Mutating a nanobody against a RelE/StbE family toxin

The target was an addiction module toxin of the RelE/StbE family from the Patescibacteria group, possibly one domain of the protein.

Target sequence: MIEVKFTRSFKKRSLKLSRRNQQLQKNLAKQLTLFEQDPFHPSLKTHYLEGKRTHQLSIWIQNNLRALCVKRDDYYIFFDLINHDQYYH

Starting nanobody, numbered sequentially along the chain: QVQLQESGGGLVQAGGSLRLSCAASGSTSSIVVMGWYRQAPGKQRELVAVIMRDIIFYADSVKGRFTISRDNAKNTVYLQMDSLRPEDTAVYYCNAYTLGRRPADYWGQGTQVTVSS

The predicted pose of the binder on its target:
């Protein structure tokens, strides 16, 4: 199984977006579980970002929301939850 | 299938503490989220605390007073409730969300918490 970790920033963003949105909590749990099984599963719509965000992976959570991670030697670390249209700020 | 059994509710004076437990049994390996919800008479069920991996969500009304924790070896979640207030009076329900073959929510029967002034 793929090991995943979360930054403090990711946890704070997750709390902010999810505290009144139980469906987001469930979708996040579902997508992270699927990621641990197969990071490039088609349902995740996983892809590398371009431009200034090289080596960052985007996975789809719901609607326009994406979770961003980077790969380390033996784990992935998730650092942000962000709308698709905000990648390049 | 998953079964959830809550325990630890009761009557306590304001300012006191209670610790709720929820033991999960059955097909527990598919559980990806567990949490606590509560429902006071005449109100909608509301989130209290949810745990997913090491990501924890609290309702604003309980943040700093309540602590959720999980013992994966026992498939049990706990809710430590400190500095209890009369407005915390409710039936507290344990919830588990599973992914298995078909994603599903499971709910316990509930445990009454009554906080007297």
């Amino acid at each position: 199984m793929i090991e995943v970790k979360f930054t403090r920033s990711f946890k704070k963003r997750s709390l902010k977006l999810s505290r009144r949105n139980q469906q987001l909590q469930k979708n996040l749990a579902k997508q992270l579980t699927l990621f641990e099984q197969d990071p490039f599963h088609p349902s995740l719509k996983t892809h590398y970002l371009e431009g200034k965000r090289t080596h960052q992976l985007s996975i789809w959570i719901q609607n326009n929301l994406r979770a961003l991670c980077v790969k380390r030697d033996d784990y992935y670390i998730f650092f942000d939850l962000i709308n698709h249209d905000q990648y390049y700020h | 299938q998953v079964q959830l059994q809550e325990s630890g509710g009761g009557l306590v004076q304001a300012g006191g503490s209670l610790r709720l437990s929820c033991a999960a049994s059955g097909s527990t390996s598919s559980i990806v989220v567990m949490g606590w919800y509560r429902q006071a008479p005449g109100k909608q069920r509301e989130l209290v605390a949810v745990i997913m991996r090491d990501i924890i969500f609290y309702a604003d009304s309980v943040k700093g007073r309540f602590t959720i924790s999980r013992d994966n070896a026992k498939n049990t979640v706990y809710l430590q409730m400190d500095s209890l207030r009369p407005e915390d009076t409710a039936v507290y329900y344990c919830n588990a969300y599973t992914l298995g073959r078909r994603p599903a929510d499971y709910w316990g029967q509930g445990t009454q918490v009554t906080v007297s002034s």

Every structure and every effect on binding described here was predicted by computation, not measured.

Trial 1 made the nanobody mutations R53->Y and I55->Y in CDR2. R53 had rested against the target's F6 and L32, with a hydrogen bond to T33 and a salt bridge to E36, while I55 touched F6 and F10. The variant ranked far worse than the starting design and could not be placed reliably. Tyrosine cannot supply a positive charge for E36, and two large rings may have crowded the area around F6.

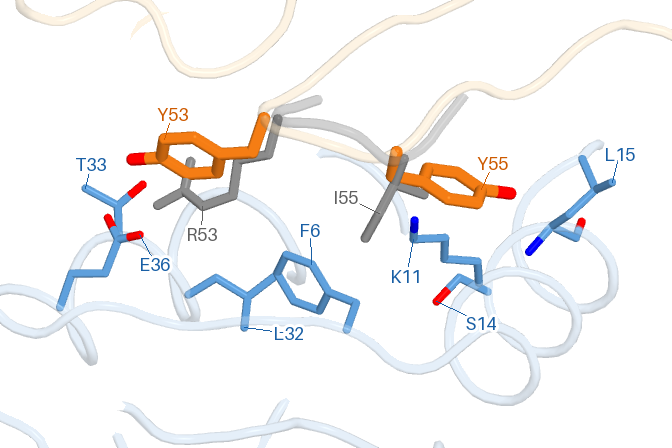
R53->Y and I55->Y overlaid on the earlier pose near the target's F6, K11, L32 and E36, with old side chains gray, new ones orange and target residues blue. Throughout, dashed lines are the polar contacts of just the one model drawn; the text follows the consensus of the predictions, so the two can differ.

Trial 2 paired M52->L in CDR2 with Y97->E in CDR3. M52 had contacted the target's L28 and A29, and Y97 lay along its K26. This design also ranked far worse, and its position on the target was uncertain. Glutamate might seem a natural partner for lysine, but it gives up the ring that can cover lysine's hydrocarbon stem. Leucine's branching could also have contributed.

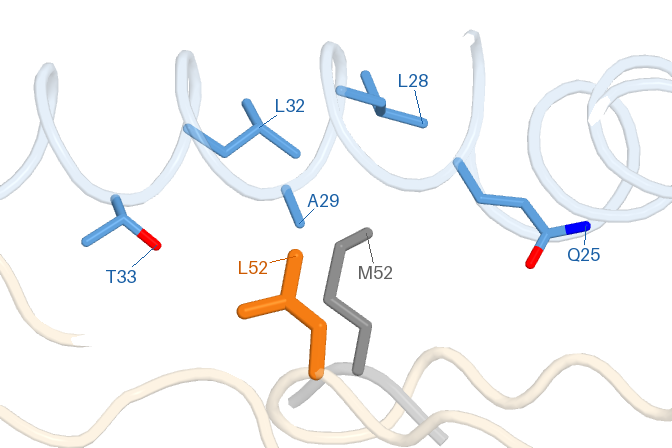
M52->L beside the target's Q25, L28, A29 and L32.

Trial 3 combined Y58->V and D105->M. Y58 had only grazed the target's L15, whereas D105, in CDR3, formed a salt bridge with its K26. The pair ranked worse, with no dependable binding pose. Losing the charge opposite K26 is a plausible cause, though Y58 may also have supported the nanobody's own structure.

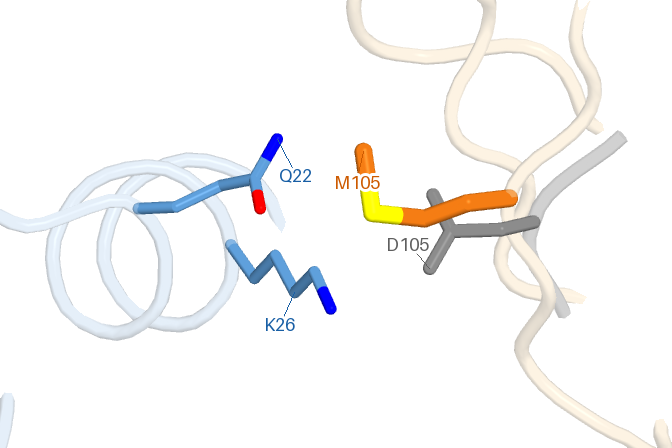
D105->M near the target's Q22 and K26.

Trial 4 introduced I55->N and L99->Y. I55 had sat against the target's F6 and F10, and L99, in CDR3, against the helical residues K30 and T33. The ranking was far worse, and the prediction did not settle on a pose. Asparagine is a short, polar partner for two phenylalanines, and tyrosine may have been too bulky beside the helix.

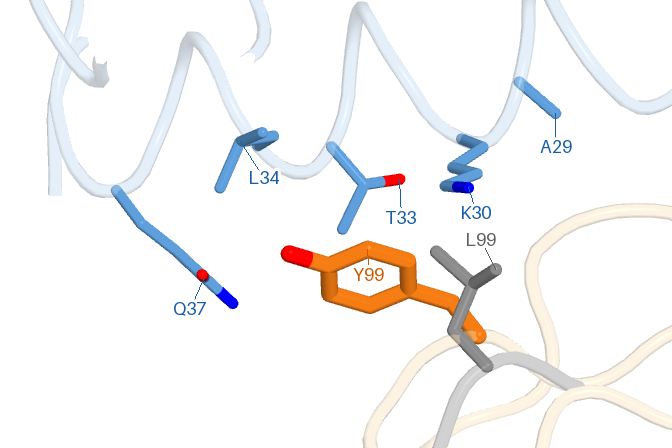
L99->Y overlaid on the earlier pose near the target's K30, T33, L34 and Q37.

Trial 5 joined I55->Y to F57->L. Alongside I55's contacts with the target's F6 and F10, the F57 ring had spanned S14, L15, S18 and Q25. The result ranked far worse and lacked a trustworthy pose. Both sites stayed largely hydrophobic, which suggests that shape mattered: one side chain grew while the other lost its flat face.

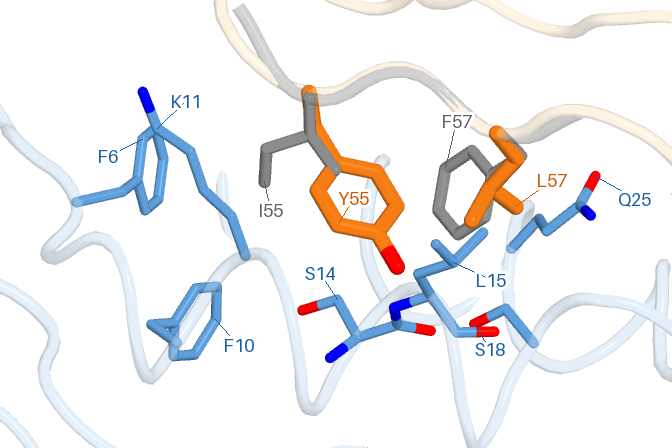
I55->Y and F57->L overlaid on the earlier pose near the target's F6, F10, S14, L15 and S18.

Trial 6 made V32->I in CDR1 and P103->T in CDR3. V32 had touched the target's A29 and T33, and P103 had no consistent contact. The design ranked better and became the running best. I32 kept both contacts and added K30, T103 also reached K30, and the nanobody's L99 gained the target's L34. These modest changes probably covered the helix more snugly, although their separate contributions are unknown.

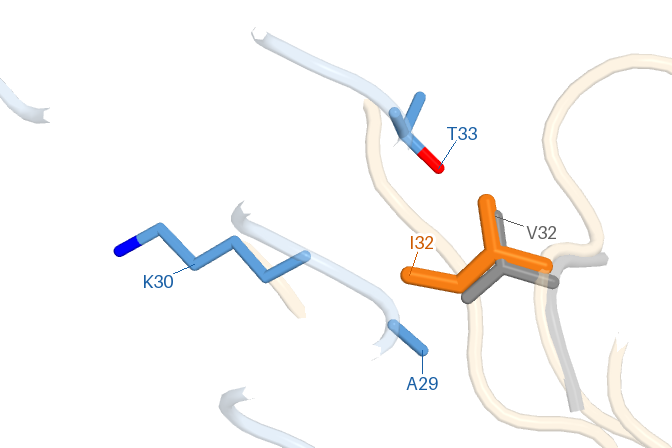
V32->I beside the target's A29, K30 and T33.

Trial 7, with I32 and T103 now in place, tested D54->E and Y97->L. D54 had formed a salt bridge with the target's K11, and Y97 leaned on its K26. Against the running best it ranked far worse, and no reliable complex emerged. Glutamate retained the charge but lengthened the side chain, while leucine removed the ring beside K26. Either could have spoiled the fit.

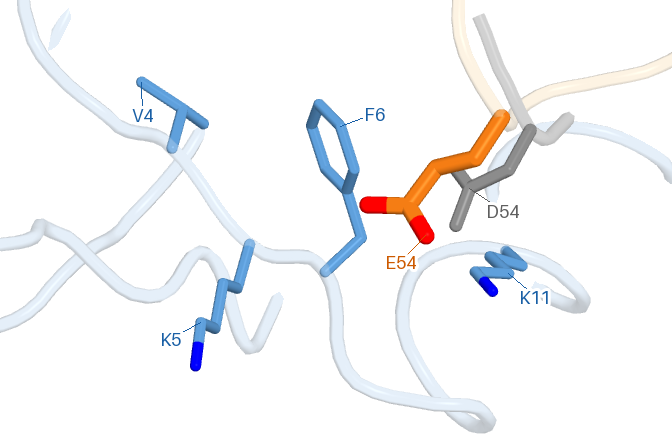
D54->E near the target's K5, F6 and K11.

Trial 8 brought in R53->N and F57->R. R53 had been paired with the target's E36 and also touched F6, L32 and T33, while F57 covered the patch around L15. These mutations ranked far worse and left the pose in doubt. Asparagine is short and neutral, so the salt bridge could not survive, and arginine at 57 would bring a charge to a partly hydrophobic surface near the target's own R19.

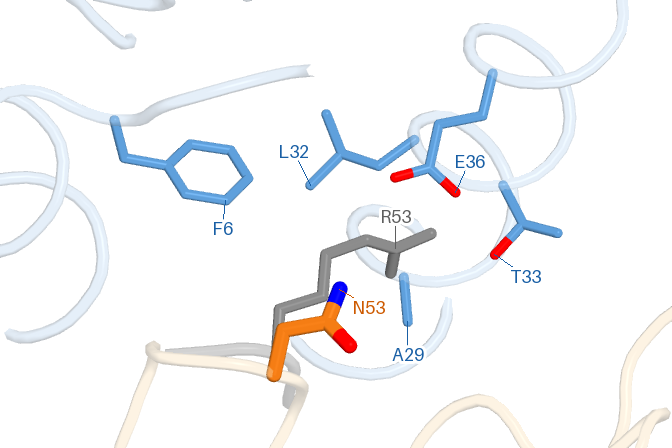
R53->N overlaid on the earlier pose near the target's F6, L32, T33 and E36.

Trial 9 changed CDR3 with Y97->W and L99->D. Y97 had contacted the target's K26, and L99 its K30, T33 and L34. The variant ranked far worse, without a convincing placement. Aspartate probably could not replace leucine's nonpolar contact, even with a lysine nearby, and tryptophan may have needed more room than tyrosine.

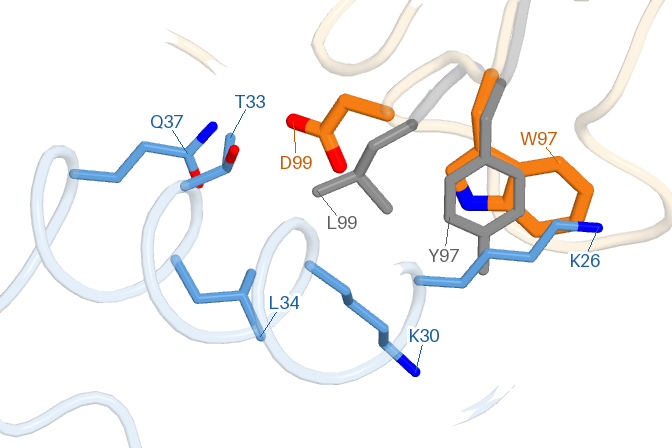
L99->D and Y97->W overlaid on the earlier pose near the target's K26, K30, T33 and L34.

Trial 10 combined I55->F and D105->Y. I55 had met the target's F6 and F10, and D105 had countered the charge of its K26. The design ranked far worse, and its orientation was unresolved. A rigid ring may not fit at 55 despite the aromatic neighbors, but the loss of the acid at 105 could equally explain the result.

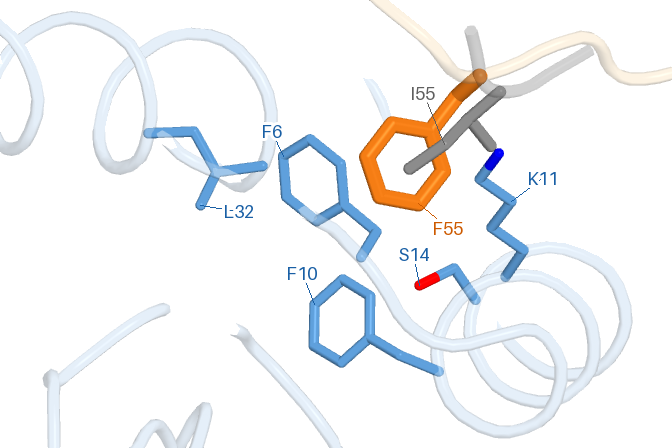
I55->F near the target's F6, F10, K11 and L32.

Trial 11 made F57->I and D105->L, replacing the ring over the target's L15 and the salt bridge partner of its K26. A far worse ranking followed, again with an unreliable pose. Hydrophobicity alone seemed a poor substitute for a flat ring or a complementary charge, though the two losses could not be separated.

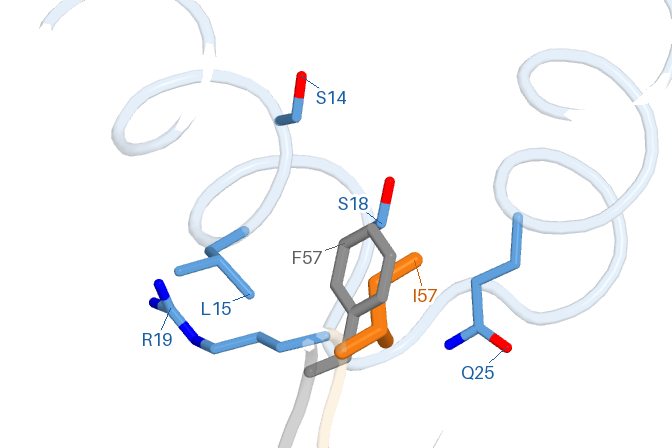
F57->I near the target's S14, L15, S18 and Q25.

Trial 12 tested I56->M and Y97->F. I56 had only brushed the target's L15, and Y97 rested on its K26. The design ranked about the same, so the running best was retained. M56 remained peripheral and F97 kept the contact with K26, although the nanobody's L99 lost the target's L34. This suggests that the ring at 97 mattered more than its hydroxyl.

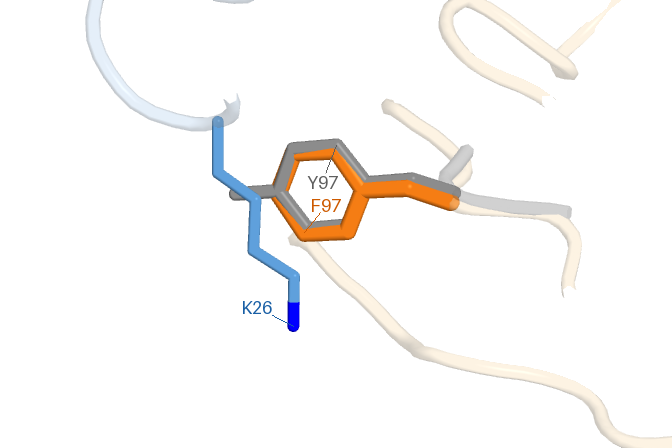
Y97->F beside the target's K26.

Trial 13 introduced R53->K and I55->M. R53 had engaged the target's F6, L32, T33 and E36, and I55 its F6 and F10. This pair ranked better and was carried forward. K53 preserved the salt bridge and hydrogen bond and added side-chain contact with T33. M55 kept both phenylalanines and reached K11, while the nanobody's F57 lost the target's Q25. Slender, flexible side chains probably fitted this area while preserving the positive charge at 53 and the nonpolar character at 55.

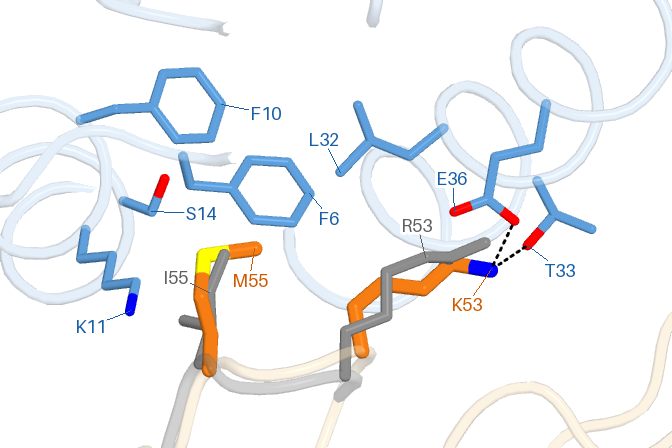
R53->K and I55->M near the target's F6, F10, K11, T33 and E36.

Trial 14 enlarged two rings with F57->W and Y97->W. In the running best, F57 touched the target's S14 and L15, and Y97 its K26. The variant ranked far worse. W57 contacted L15, S18 and Q25, and W97 reached both K26 and K30, but the nanobody's I32 and T103 lost K30. The larger rings may have made their new contacts at the expense of the surrounding fit.

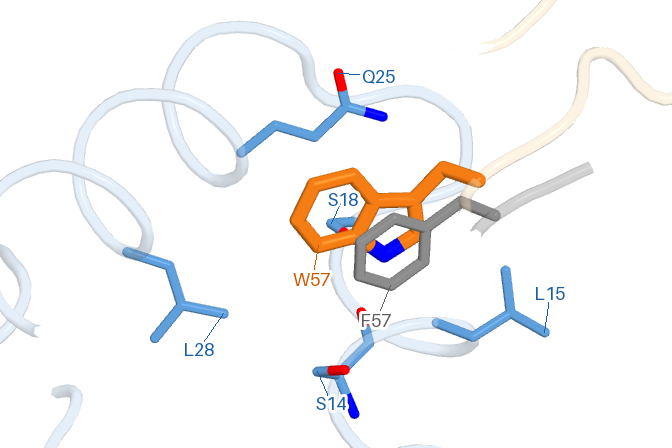
F57->W near the target's S14, L15, S18 and Q25.

Trial 15 paired L99->D with T103->W. L99 had covered the target's K30, T33 and L34, and T103 touched K30. It ranked far worse than the running best. D99 made only glancing contact with T33 and Q37. W103 still met K30, but the nanobody's I32 no longer did. Uncovering the helix at 99 was a likely cost, and tryptophan's bulk may have added to it.

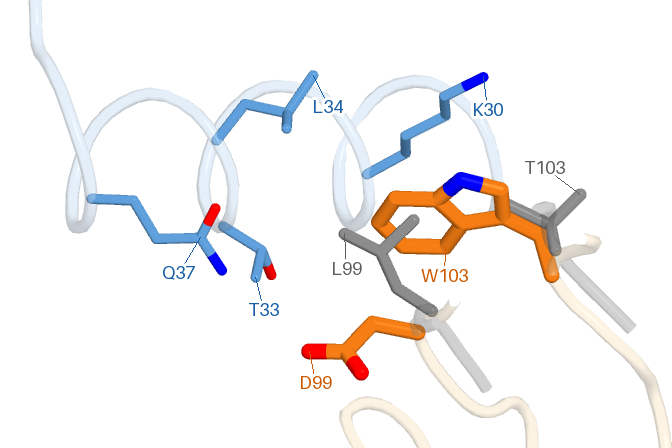
L99->D and T103->W near the target's K30, T33, L34 and Q37.

Trial 16 made V50->N and M52->N in CDR2. V50 had scarcely reached the target's Q25, while M52 sat against L28 and A29. The design ranked far better and became the running best. Both asparagines touched the target only lightly, N50 at Q25 and N52 at Q25 and A29, so their own contacts do not explain the gain.

Elsewhere, the nanobody's V33 came against the target's K26, its framework residue Y37 traded contact with Q22 for a hydrogen bond to K26, and L47 gained a backbone hydrogen bond to Q22. The nanobody's I32 lost the target's T33, and K53 lost F6. A shorter side chain at 52 may have let the nanobody settle more closely around K26, but neither mutation was tested alone.

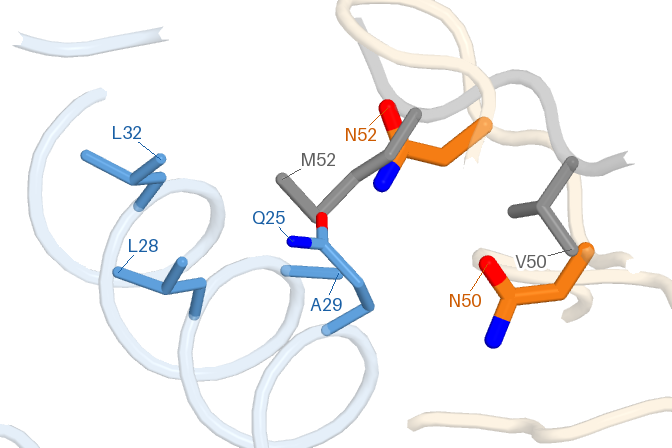
V50->N and M52->N near the target's Q25, L28, A29 and L32.

Trial 17 tested F57->L and L99->Y. F57 now lay against the target's L15, S18 and R19, and L99 against K30, T33 and L34. The ranking was far worse. L57 exchanged R19 for Q25, while Y99 kept leucine's partners. The nanobody lost the hydrogen bond from L47 to the target's Q22 and the contact of T103 with K30. Its D54 also moved away from the like-charged target residue E36, but any relief was apparently outweighed by a poorer fit.

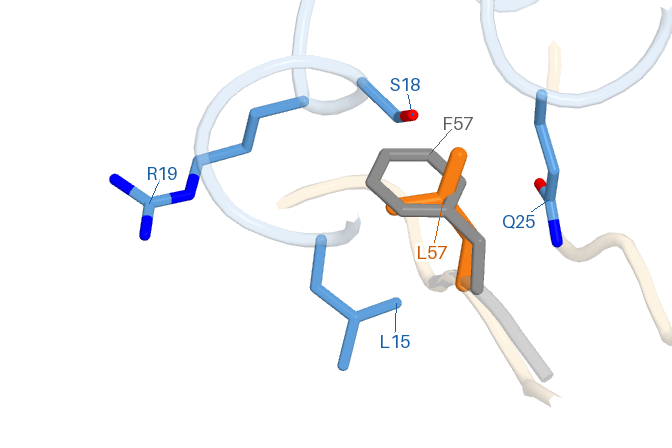
F57->L near the target's L15, S18, R19 and Q25.

Trial 18 made Y97->L and T103->L, where the old residues had touched the target's K26 and K30, respectively. This variant ranked far worse. Each leucine kept its lysine contact, but the pose shifted: the nanobody's I32 lost K30, V33 lost K26, and Y37 lost its hydrogen bond to K26. The original shapes probably helped hold these neighbors in position.

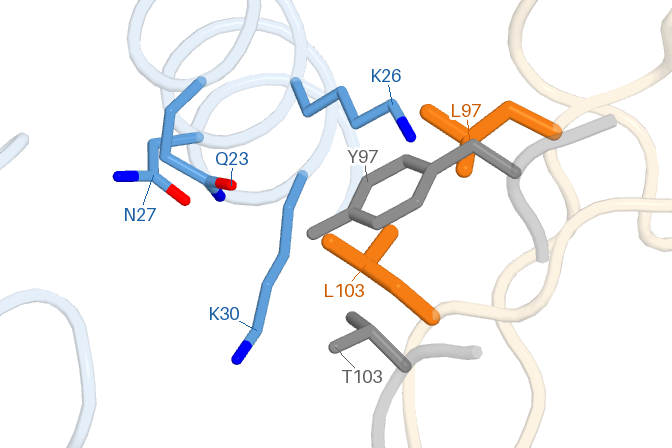
Y97->L and T103->L near the target's Q23, K26, N27 and K30.

The overall best was the design from trial 16, carrying V32->I, V50->N, M52->N, R53->K, I55->M and P103->T. It ranked far better than the start, and its interface was predicted with confidence.

Final sequence: QVQLQESGGGLVQAGGSLRLSCAASGSTSSIIVMGWYRQAPGKQRELVANINKDMIFYADSVKGRFTISRDNAKNTVYLQMDSLRPEDTAVYYCNAYTLGRRTADYWGQGTQVTVSS

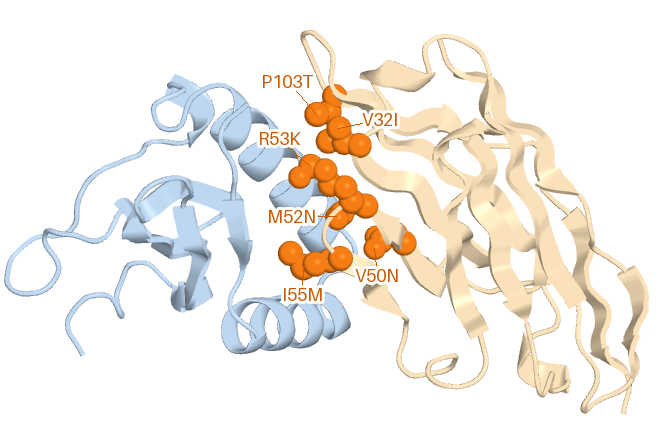
The whole final complex, with the target pale blue, the nanobody pale orange and side chains that differ from the start as orange spheres.

The predictions favor a binder that surrounds the target's K26. Here that meant an acid at nanobody position 105, hydrogen bonds from Y37 and N95, contact from V33, and a tyrosine or phenylalanine ring at 97. Further along that helix, the target's A29, K30, T33 and L34 suited the moderately sized I32, L99 and T103. The target's L15, S18 and R19 favored phenylalanine at 57, with the nanobody's D60 pairing with R19 and its L47 holding Q22. The target's E36 called for a positive charge at 53. The best design also had asparagines at 50 and 52 and a flexible methionine at 55, although none was a steady contact in the final complex.

The predictions argue against removing the charges at nanobody positions 53 and 105, replacing F57, or putting tryptophan, leucine or glutamate at 97. They also disfavor rings or asparagine at 55, aspartate or tyrosine at 99, and larger side chains at 103. Because every mutation came in a pair, these preferences are inferences, strongest where several different pairings agreed.